Biochemist: Which surface of the target, the toxin of the Qin prophage RelE-RelB toxin-antitoxin system, does this nanobody cover? Both chains are numbered sequentially, without an antibody scheme.

Target: MTYKLSFHPKALEEWNNLDNRIKKRFKKKLAERLDNPHVPKSKLHGDLSHCYKIKLLKDGYRLVYQVNENSVTVMVVAVGQRDKSKAYEAAIKRLK

Starting nanobody: EVQLVESGGGLVQAGGSLRLSCVASGISDNYFTLAWYRQPPGNERDWVATILADGTYYADSVKGRFTVSRDNAKNTLYLQMNSLEPEDTATYYCWDHWSEIWGQGTLVTVSS

Computed backbone of the complex, before any changes:
Amino acid sequence: MTYKLSFHPKALEEWNNLDNRIKKRFKKKLAERLDNPHVPKSKLHGDLSHCYKIKLLKDGYRLVYQVNENSVTVMVVAVGQRDKSKAYEAAIKRLK
Amino acid sequence: EVQLVESGGGLVQAGGSLRLSCVASGISDNYFTLAWYRQPPGNERDWVATILADGTYYADSVKGRFTVSRDNAKNTLYLQMNSLEPEDTATYYCWDHWSEIWGQGTLVTVSS
Repeated sequence: MTYKLSFHPKALEEWNNLDNRIKKRFKKKLAERLDNPHVPKSKLHGDLSHCYKIKLLKDGYRLVYQVNENSVTVMVVAVGQRDKSKAYEAAIKRLK
Repeated sequence: EVQLVESGGGLVQAGGSLRLSCVASGISDNYFTLAWYRQPPGNERDWVATILADGTYYADSVKGRFTVSRDNAKNTLYLQMNSLEPEDTATYYCWDHWSEIWGQGTLVTVSS
């Protein structure tokens, strides 16, 4: 089963500002997650239940996506550079 | 392999309406991230409207007058433009955020 890809509007702004090299790496990982979005080691908790993370460790980038089983959708909620929890805080705010 | 073809442009009087179409090929239903942009003569391309899984989004200048919609069976994005003004004159482009492909554009001219 392959999930549909969507973006929160603010995450789409962040996506569009990414370097093409970083987009290419995220595109590959997102394509894999659309086939199997429930990755236990990447699962987030608390206010970000139903969300998962993708990290590009060497580049210092993070992406948060939400899985909606009713719509069979993976929605990118935040993406950005930084090793702090800014992407998680942004995702929490956008999902309220 | 992604191709976007816009149509429906033309000459219309102020206050009139037009419906633009963007037919997409080579895009799977799972990666539908299309948007409308426009380029007024002698100016840069400006964002107009986007349809996402959670809703539709519009530039302030067109909000309430333009409606973006999608026909999944035809892989087609629409832009219904009502209450057109001369400043809406532009070449309208379809853009796919995922593949980063532009269409060729369709010219809309709004006469006073």

Structural biologist: It covers the target's strand from Lys4 to Phe7 and the helical surface from Pro9 to Leu34. All the structures and outcomes we discuss are computed predictions, unverified by measurement.

Biochemist: What does N30L/L52H do to complex formation?

Structural biologist: Complex formation is predicted to be strongly disfavoured. In the starting design, our baseline, binder Asn30 lies against target Thr2 and Lys4 and shares a backbone hydrogen bond with Leu5, while binder Leu52 covers target Pro9 and Leu12. Histidine may be too polar for that patch, but the candidate has no reliable pose to inspect.

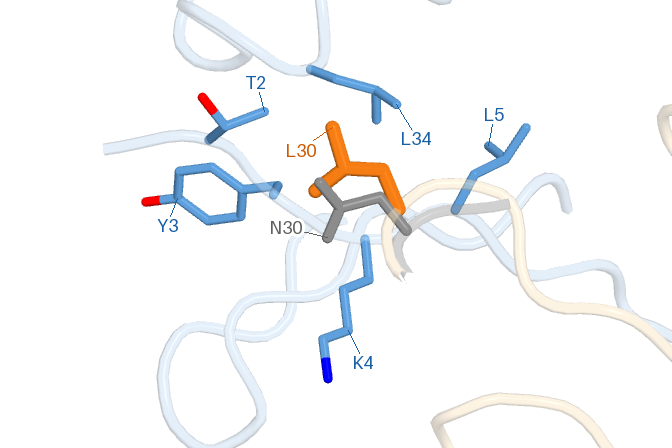
N30L beside target Thr2, Lys4 and Leu5, with the old side chain gray, the new one orange and target residues blue. Only one of the repeated predictions is pictured each time, with dashes for its possible hydrogen bonds; the text goes by what most predictions agree on, which may be fewer bonds.

Biochemist: How does D29S/S99D fare against the baseline?

Structural biologist: Far worse, in the prediction. Binder Asp29 only grazes target Lys4, and binder Ser99 has no lasting partner. The candidate cannot be placed with confidence, and those sparse contacts don't explain why.

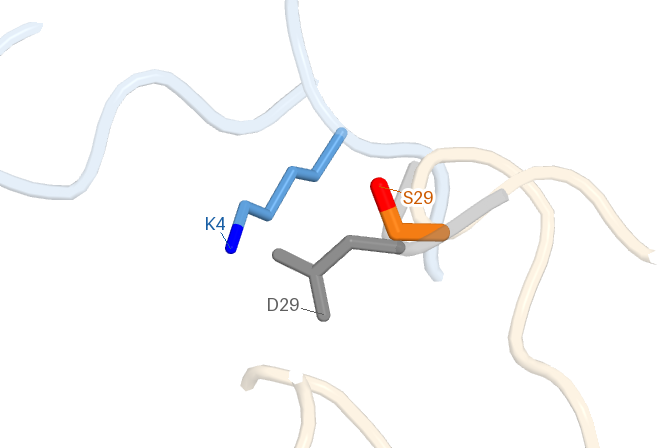
D29S near target Lys4.

Biochemist: Is L52I/D54E harmful or helpful to the complex?

Structural biologist: Predicted to be very harmful. In CDR2, Leu52 meets target Pro9 and Leu12, and Asp54 skims target Ser6, Phe7 and Pro9. Both mutations preserve the chemistry, yet no dependable pose remains, so shape may matter here.

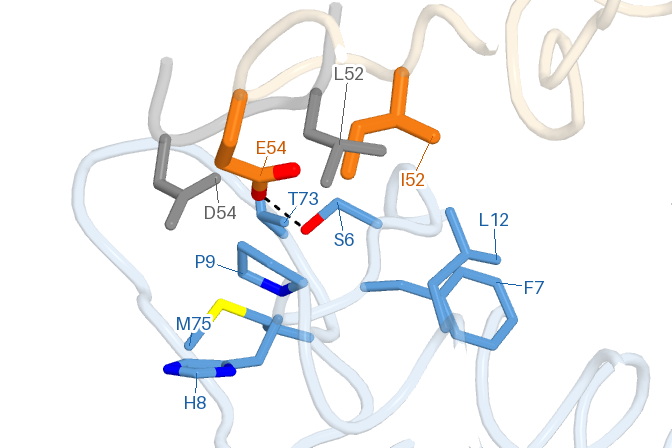
L52I/D54E with target Ser6, Phe7, Pro9 and Leu12.

Biochemist: Does Y31G/D54N favour binding or disfavour it?

Structural biologist: It strongly disfavours predicted binding. Binder Tyr31 rests on target Leu5 and Leu34, and glycine removes that ring, while Asn54 drops the binder's charge near target Ser6. Either could account for the uncertain placement.

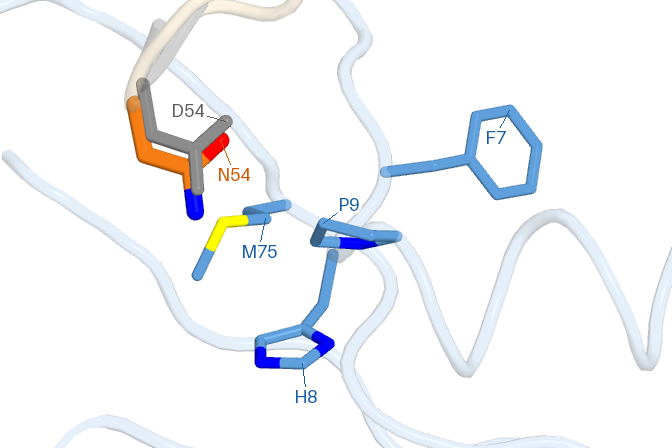
D54N near target Phe7, His8 and Pro9.

Biochemist: What do you predict for H97N/W98N?

Structural biologist: A strongly disfavoured complex. In CDR3, His97 contacts target Leu12 and hydrogen-bonds to Asn16, while binder Trp98 nestles among target Leu5, Trp15, Lys27 and Leu30. No convincing pose emerges, perhaps because a small amide cannot replace tryptophan's broad ring.

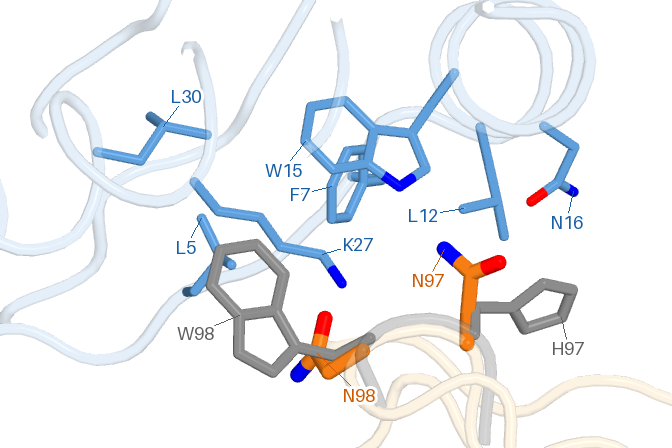
H97N/W98N laid onto the earlier design's pose, with target Leu12, Trp15, Asn16 and Lys27.

Biochemist: How does T33S/T50N compare with the baseline?

Structural biologist: It is expected to fare much worse. Binder Thr33 leans on target Phe7, and binder Thr50 brushes target Leu12. Each loses a methyl group, which might matter beside nonpolar residues, though the new contacts are unresolved.

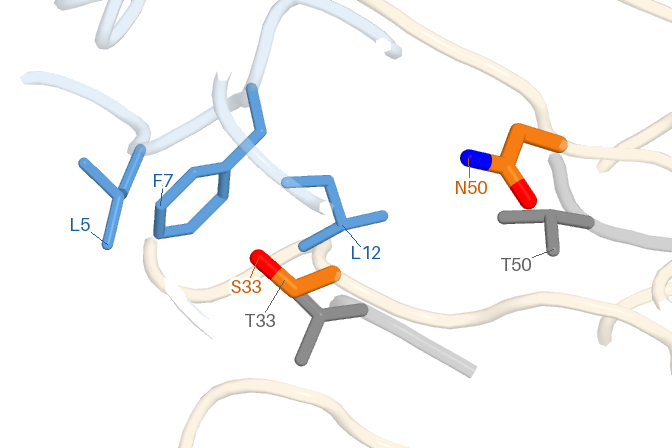
T33S/T50N with target Leu5, Phe7 and Leu12.

Biochemist: Does S28D/N30K harm or help?

Structural biologist: It is predicted to help, and becomes the baseline. Binder Lys30 keeps the contacts with target Thr2 and Lys4 and the backbone bond to Leu5, and also reaches Leu34, plausibly through its longer hydrocarbon stem. Binder position 28 has no stable contact before or after, but the two effects aren't separated.

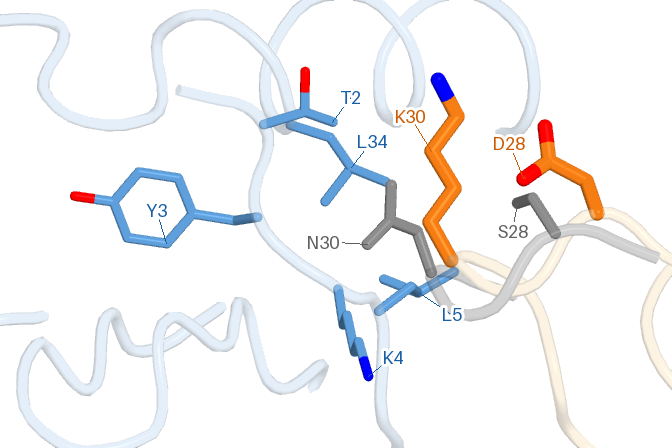
S28D/N30K with target Thr2, Lys4, Leu5 and Leu34.

Biochemist: Is binding favoured or disfavoured by W95N/H97N?

Structural biologist: Heavily disfavoured, as modelled. Binder Asn97 retains the hydrogen bond to target Asn16 but gives up Leu12, and binder position 95 loses its faint touch on Asn16. Trp95 might also support the CDR3 loop's shape.

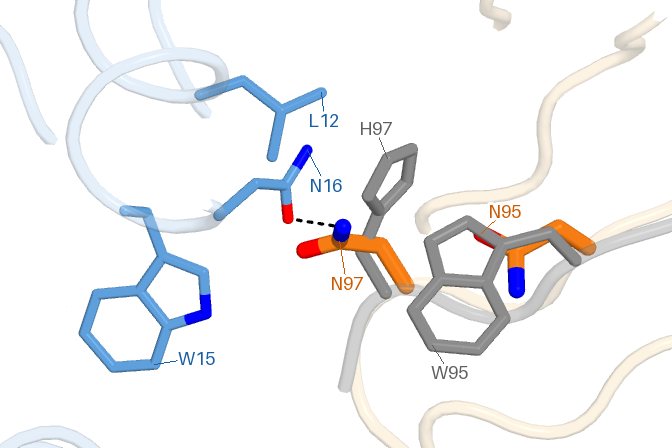
W95N/H97N with target Leu12, Trp15 and Asn16.

Biochemist: How should Y31I/H97F affect complex formation?

Structural biologist: It is predicted to be strongly disfavoured, with no trustworthy pose. Phenylalanine cannot reproduce histidine's side-chain hydrogen bonding beside target Asn16, and isoleucine may cover target Leu5 and Leu34 less well than tyrosine.

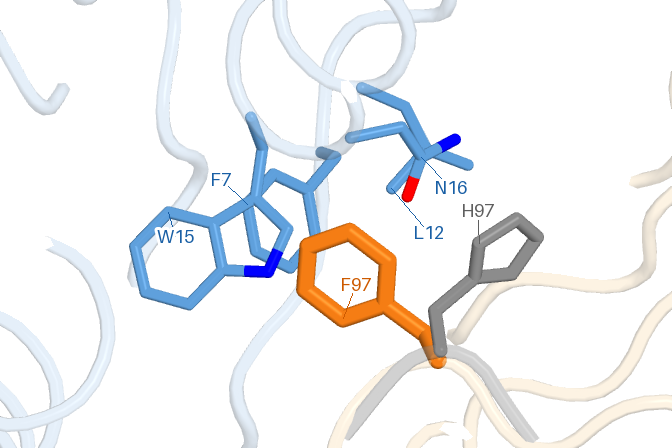
H97F laid onto the earlier design's pose, near target Leu12 and Asn16.

Biochemist: How does H97Q/W98S fare?

Structural biologist: Far worse, by prediction, and its placement is unclear. Glutamine could in principle still bond to target Asn16, but serine probably leaves empty the space that binder Trp98 fills between target Leu5, Trp15 and Lys27.

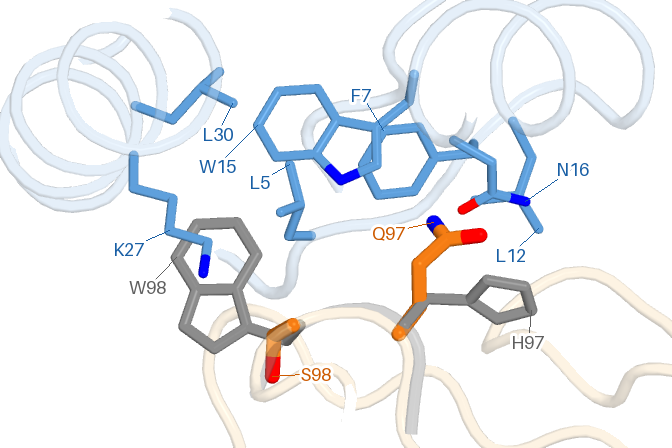
H97Q/W98S laid onto the earlier design's pose, with target Leu5, Trp15, Asn16 and Lys27.

Biochemist: Is D54E/W98F harmful or helpful?

Structural biologist: Very harmful in the model, which finds no settled arrangement. In this baseline, binder Asp54 hydrogen-bonds to target Ser6, and glutamate may overreach. Phenylalanine stays aromatic but offers target Trp15 and its neighbours less surface than tryptophan.

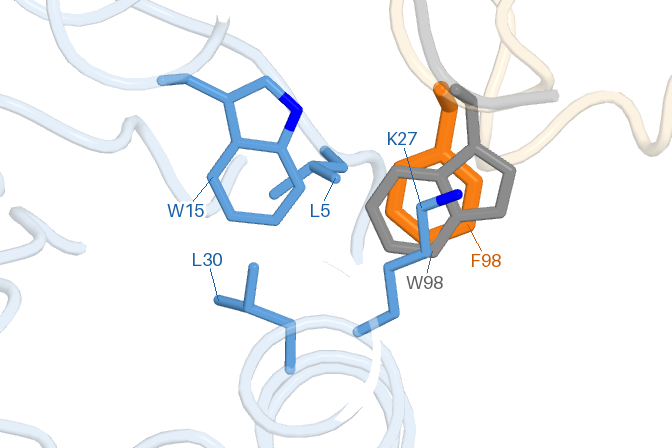
W98F with target Leu5, Trp15, Lys27 and Leu30.

Biochemist: Does Y31S/T50G favour binding or disfavour it?

Structural biologist: It is expected to disfavour binding greatly. Both side chains shrink, one facing target Leu5 and Leu34, the other at the edge of target Leu12. Lost nonpolar cover is a reasonable guess, without a credible pose to check.

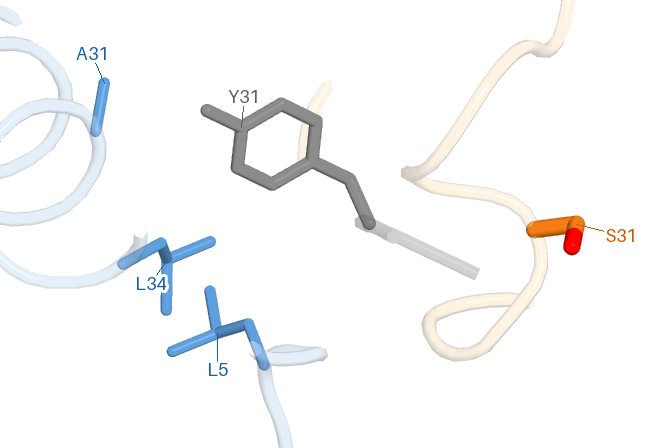
Y31S laid onto the earlier design's pose, near target Leu5, Ala31 and Leu34.

Biochemist: What is the prediction for L34M/H97N?

Structural biologist: Complex formation is predicted to be favoured, and both mutations join the baseline. Binder Asn97 keeps the bond to target Asn16 and releases Leu12, which binder Thr33 takes up in place of Phe7. Target Lys4 loses its salt bridge to binder Asp29 and its contact with binder Lys30. Binder position 34 makes no steady contact either way, so the contacts don't readily explain the gain. H97N is evidently tolerable here, which casts suspicion on W95N earlier.

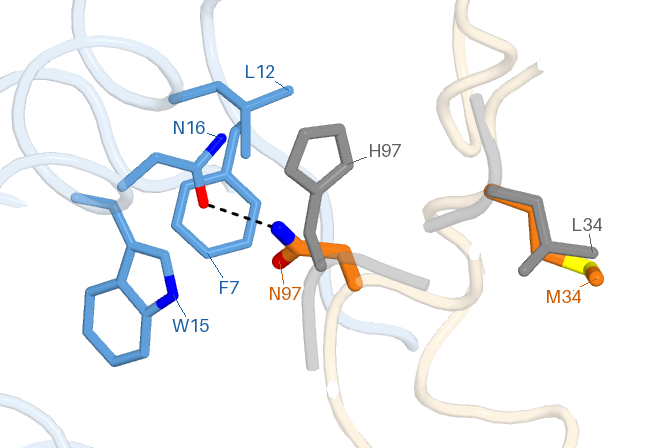
L34M/H97N with target Phe7, Leu12 and Asn16.

Biochemist: How does K30D/D54G fare against that baseline?

Structural biologist: Much worse, as computed, with no reliable pose. Short, negative aspartate probably cannot span target Thr2 and Leu34 as binder Lys30 does, and glycine removes the side chain that bonds to target Ser6.

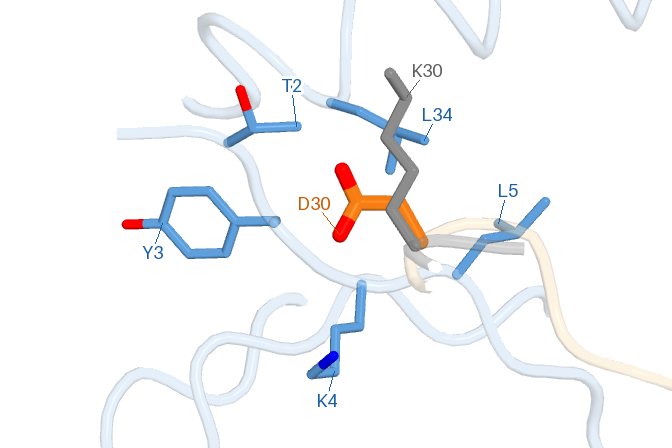
K30D near target Thr2, Leu5 and Leu34.

Biochemist: Does F32P/Y57L harm or help the complex?

Structural biologist: It is predicted to help greatly, so both are carried forward. Binder Leu57 sits against target Pro9 as tyrosine does, a suitable nonpolar pairing. Binder Phe32 only grazes target Leu5, and Pro32 grazes Lys4 too. Binder Asp29 gains a backbone hydrogen bond to target Lys4, while binder Thr33 and Leu52 lose target Leu12 and Phe7, respectively. Proline may stiffen CDR1 in a useful shape, but neither mutation is tested alone.

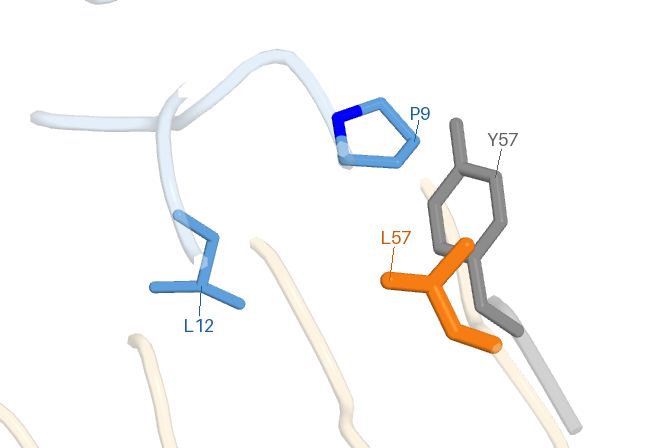
Y57L with target Pro9 and Leu12.

Biochemist: Is binding favoured or disfavoured by Y31I/W98E?

Structural biologist: Strongly disfavoured, the prediction says, and the pose is undetermined. Glutamate would put a charge where binder Trp98 meets target Leu5, Trp15 and Lys27, probably a poor trade despite the lysine. The binder also loses its ring against target Leu34.

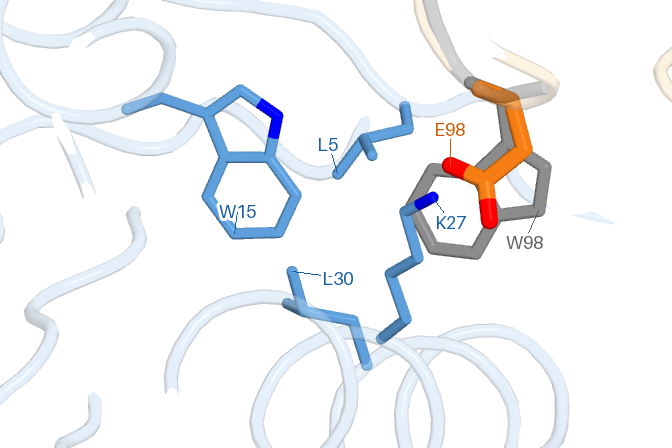
W98E laid onto the earlier design's pose, with target Leu5, Trp15 and Lys27.

Biochemist: What does Y31I/T50I do to complex formation?

Structural biologist: It is predicted to be strongly disfavoured. Binder Ile31 still contacts target Leu5 and Leu34, and binder Ile50 and Thr33 now press on target Leu12. However, the hydrogen bonds from binder Asp29 to target Lys4 and binder Asn97 to target Asn16 disappear. The extra nonpolar contact seemingly fails to compensate.

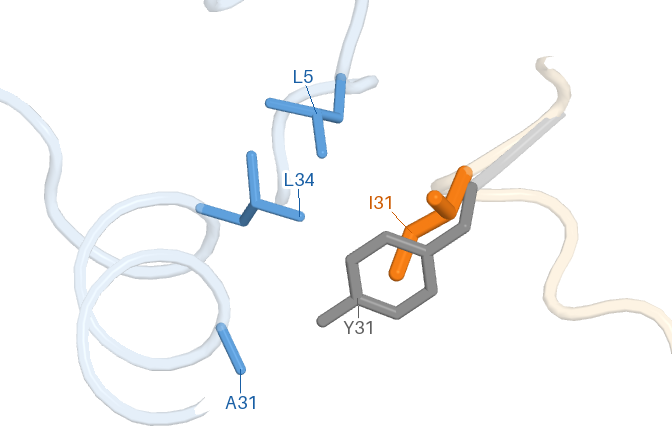
Y31I with target Leu5, Ala31 and Leu34.

Biochemist: Which candidate is best overall?

Structural biologist: The one carrying S28D/N30K/F32P/L34M/Y57L/H97N. It is predicted to be far better than the start, with a confidently modelled interface.

Its sequence: EVQLVESGGGLVQAGGSLRLSCVASGIDDKYPTMAWYRQPPGNERDWVATILADGTLYADSVKGRFTVSRDNAKNTLYLQMNSLEPEDTATYYCWDNWSEIWGQGTLVTVSS

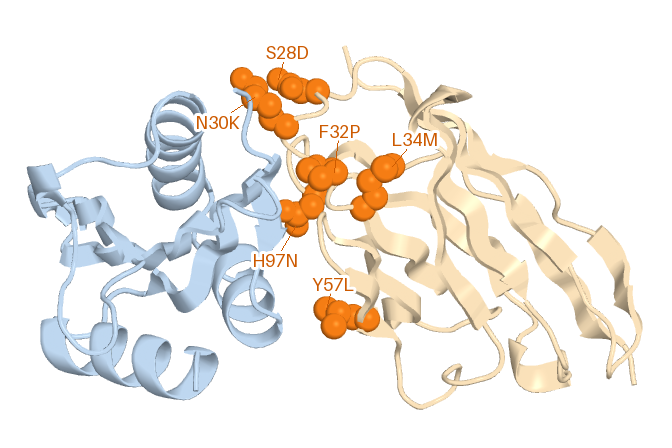
The whole final complex, with the target pale blue, the binder pale orange and side chains that differ from the start as orange spheres.

Biochemist: So what does this target want from a binder?

Structural biologist: The predictions favour hydrogen bonds along the target's strand: backbone bonds from binder Asp29 and Lys30 to target Lys4 and Leu5, and a short aspartate at binder position 54 for target Ser6. They also favour broad rings on the nonpolar surface, with binder Tyr31 over target Leu5 and Leu34, and binder Trp98 against target Leu5, Trp15 and Lys27.

Around these, the best candidate has a long lysine at 30 reaching target Leu34, a leucine at 57 on target Pro9, a small polar residue at 97 for target Asn16, and a glutamate at 100 forming salt bridges with target Lys23 and Lys27. Proline at binder position 32 may help by shaping the loop.

The predictions argue against shrinking binder Tyr31, Trp95 or Trp98, replacing binder Thr50, Leu52 or Asp54, or trading hydrogen bonds for nonpolar bulk. Because the mutations come in pairs, each single-position preference remains an inference.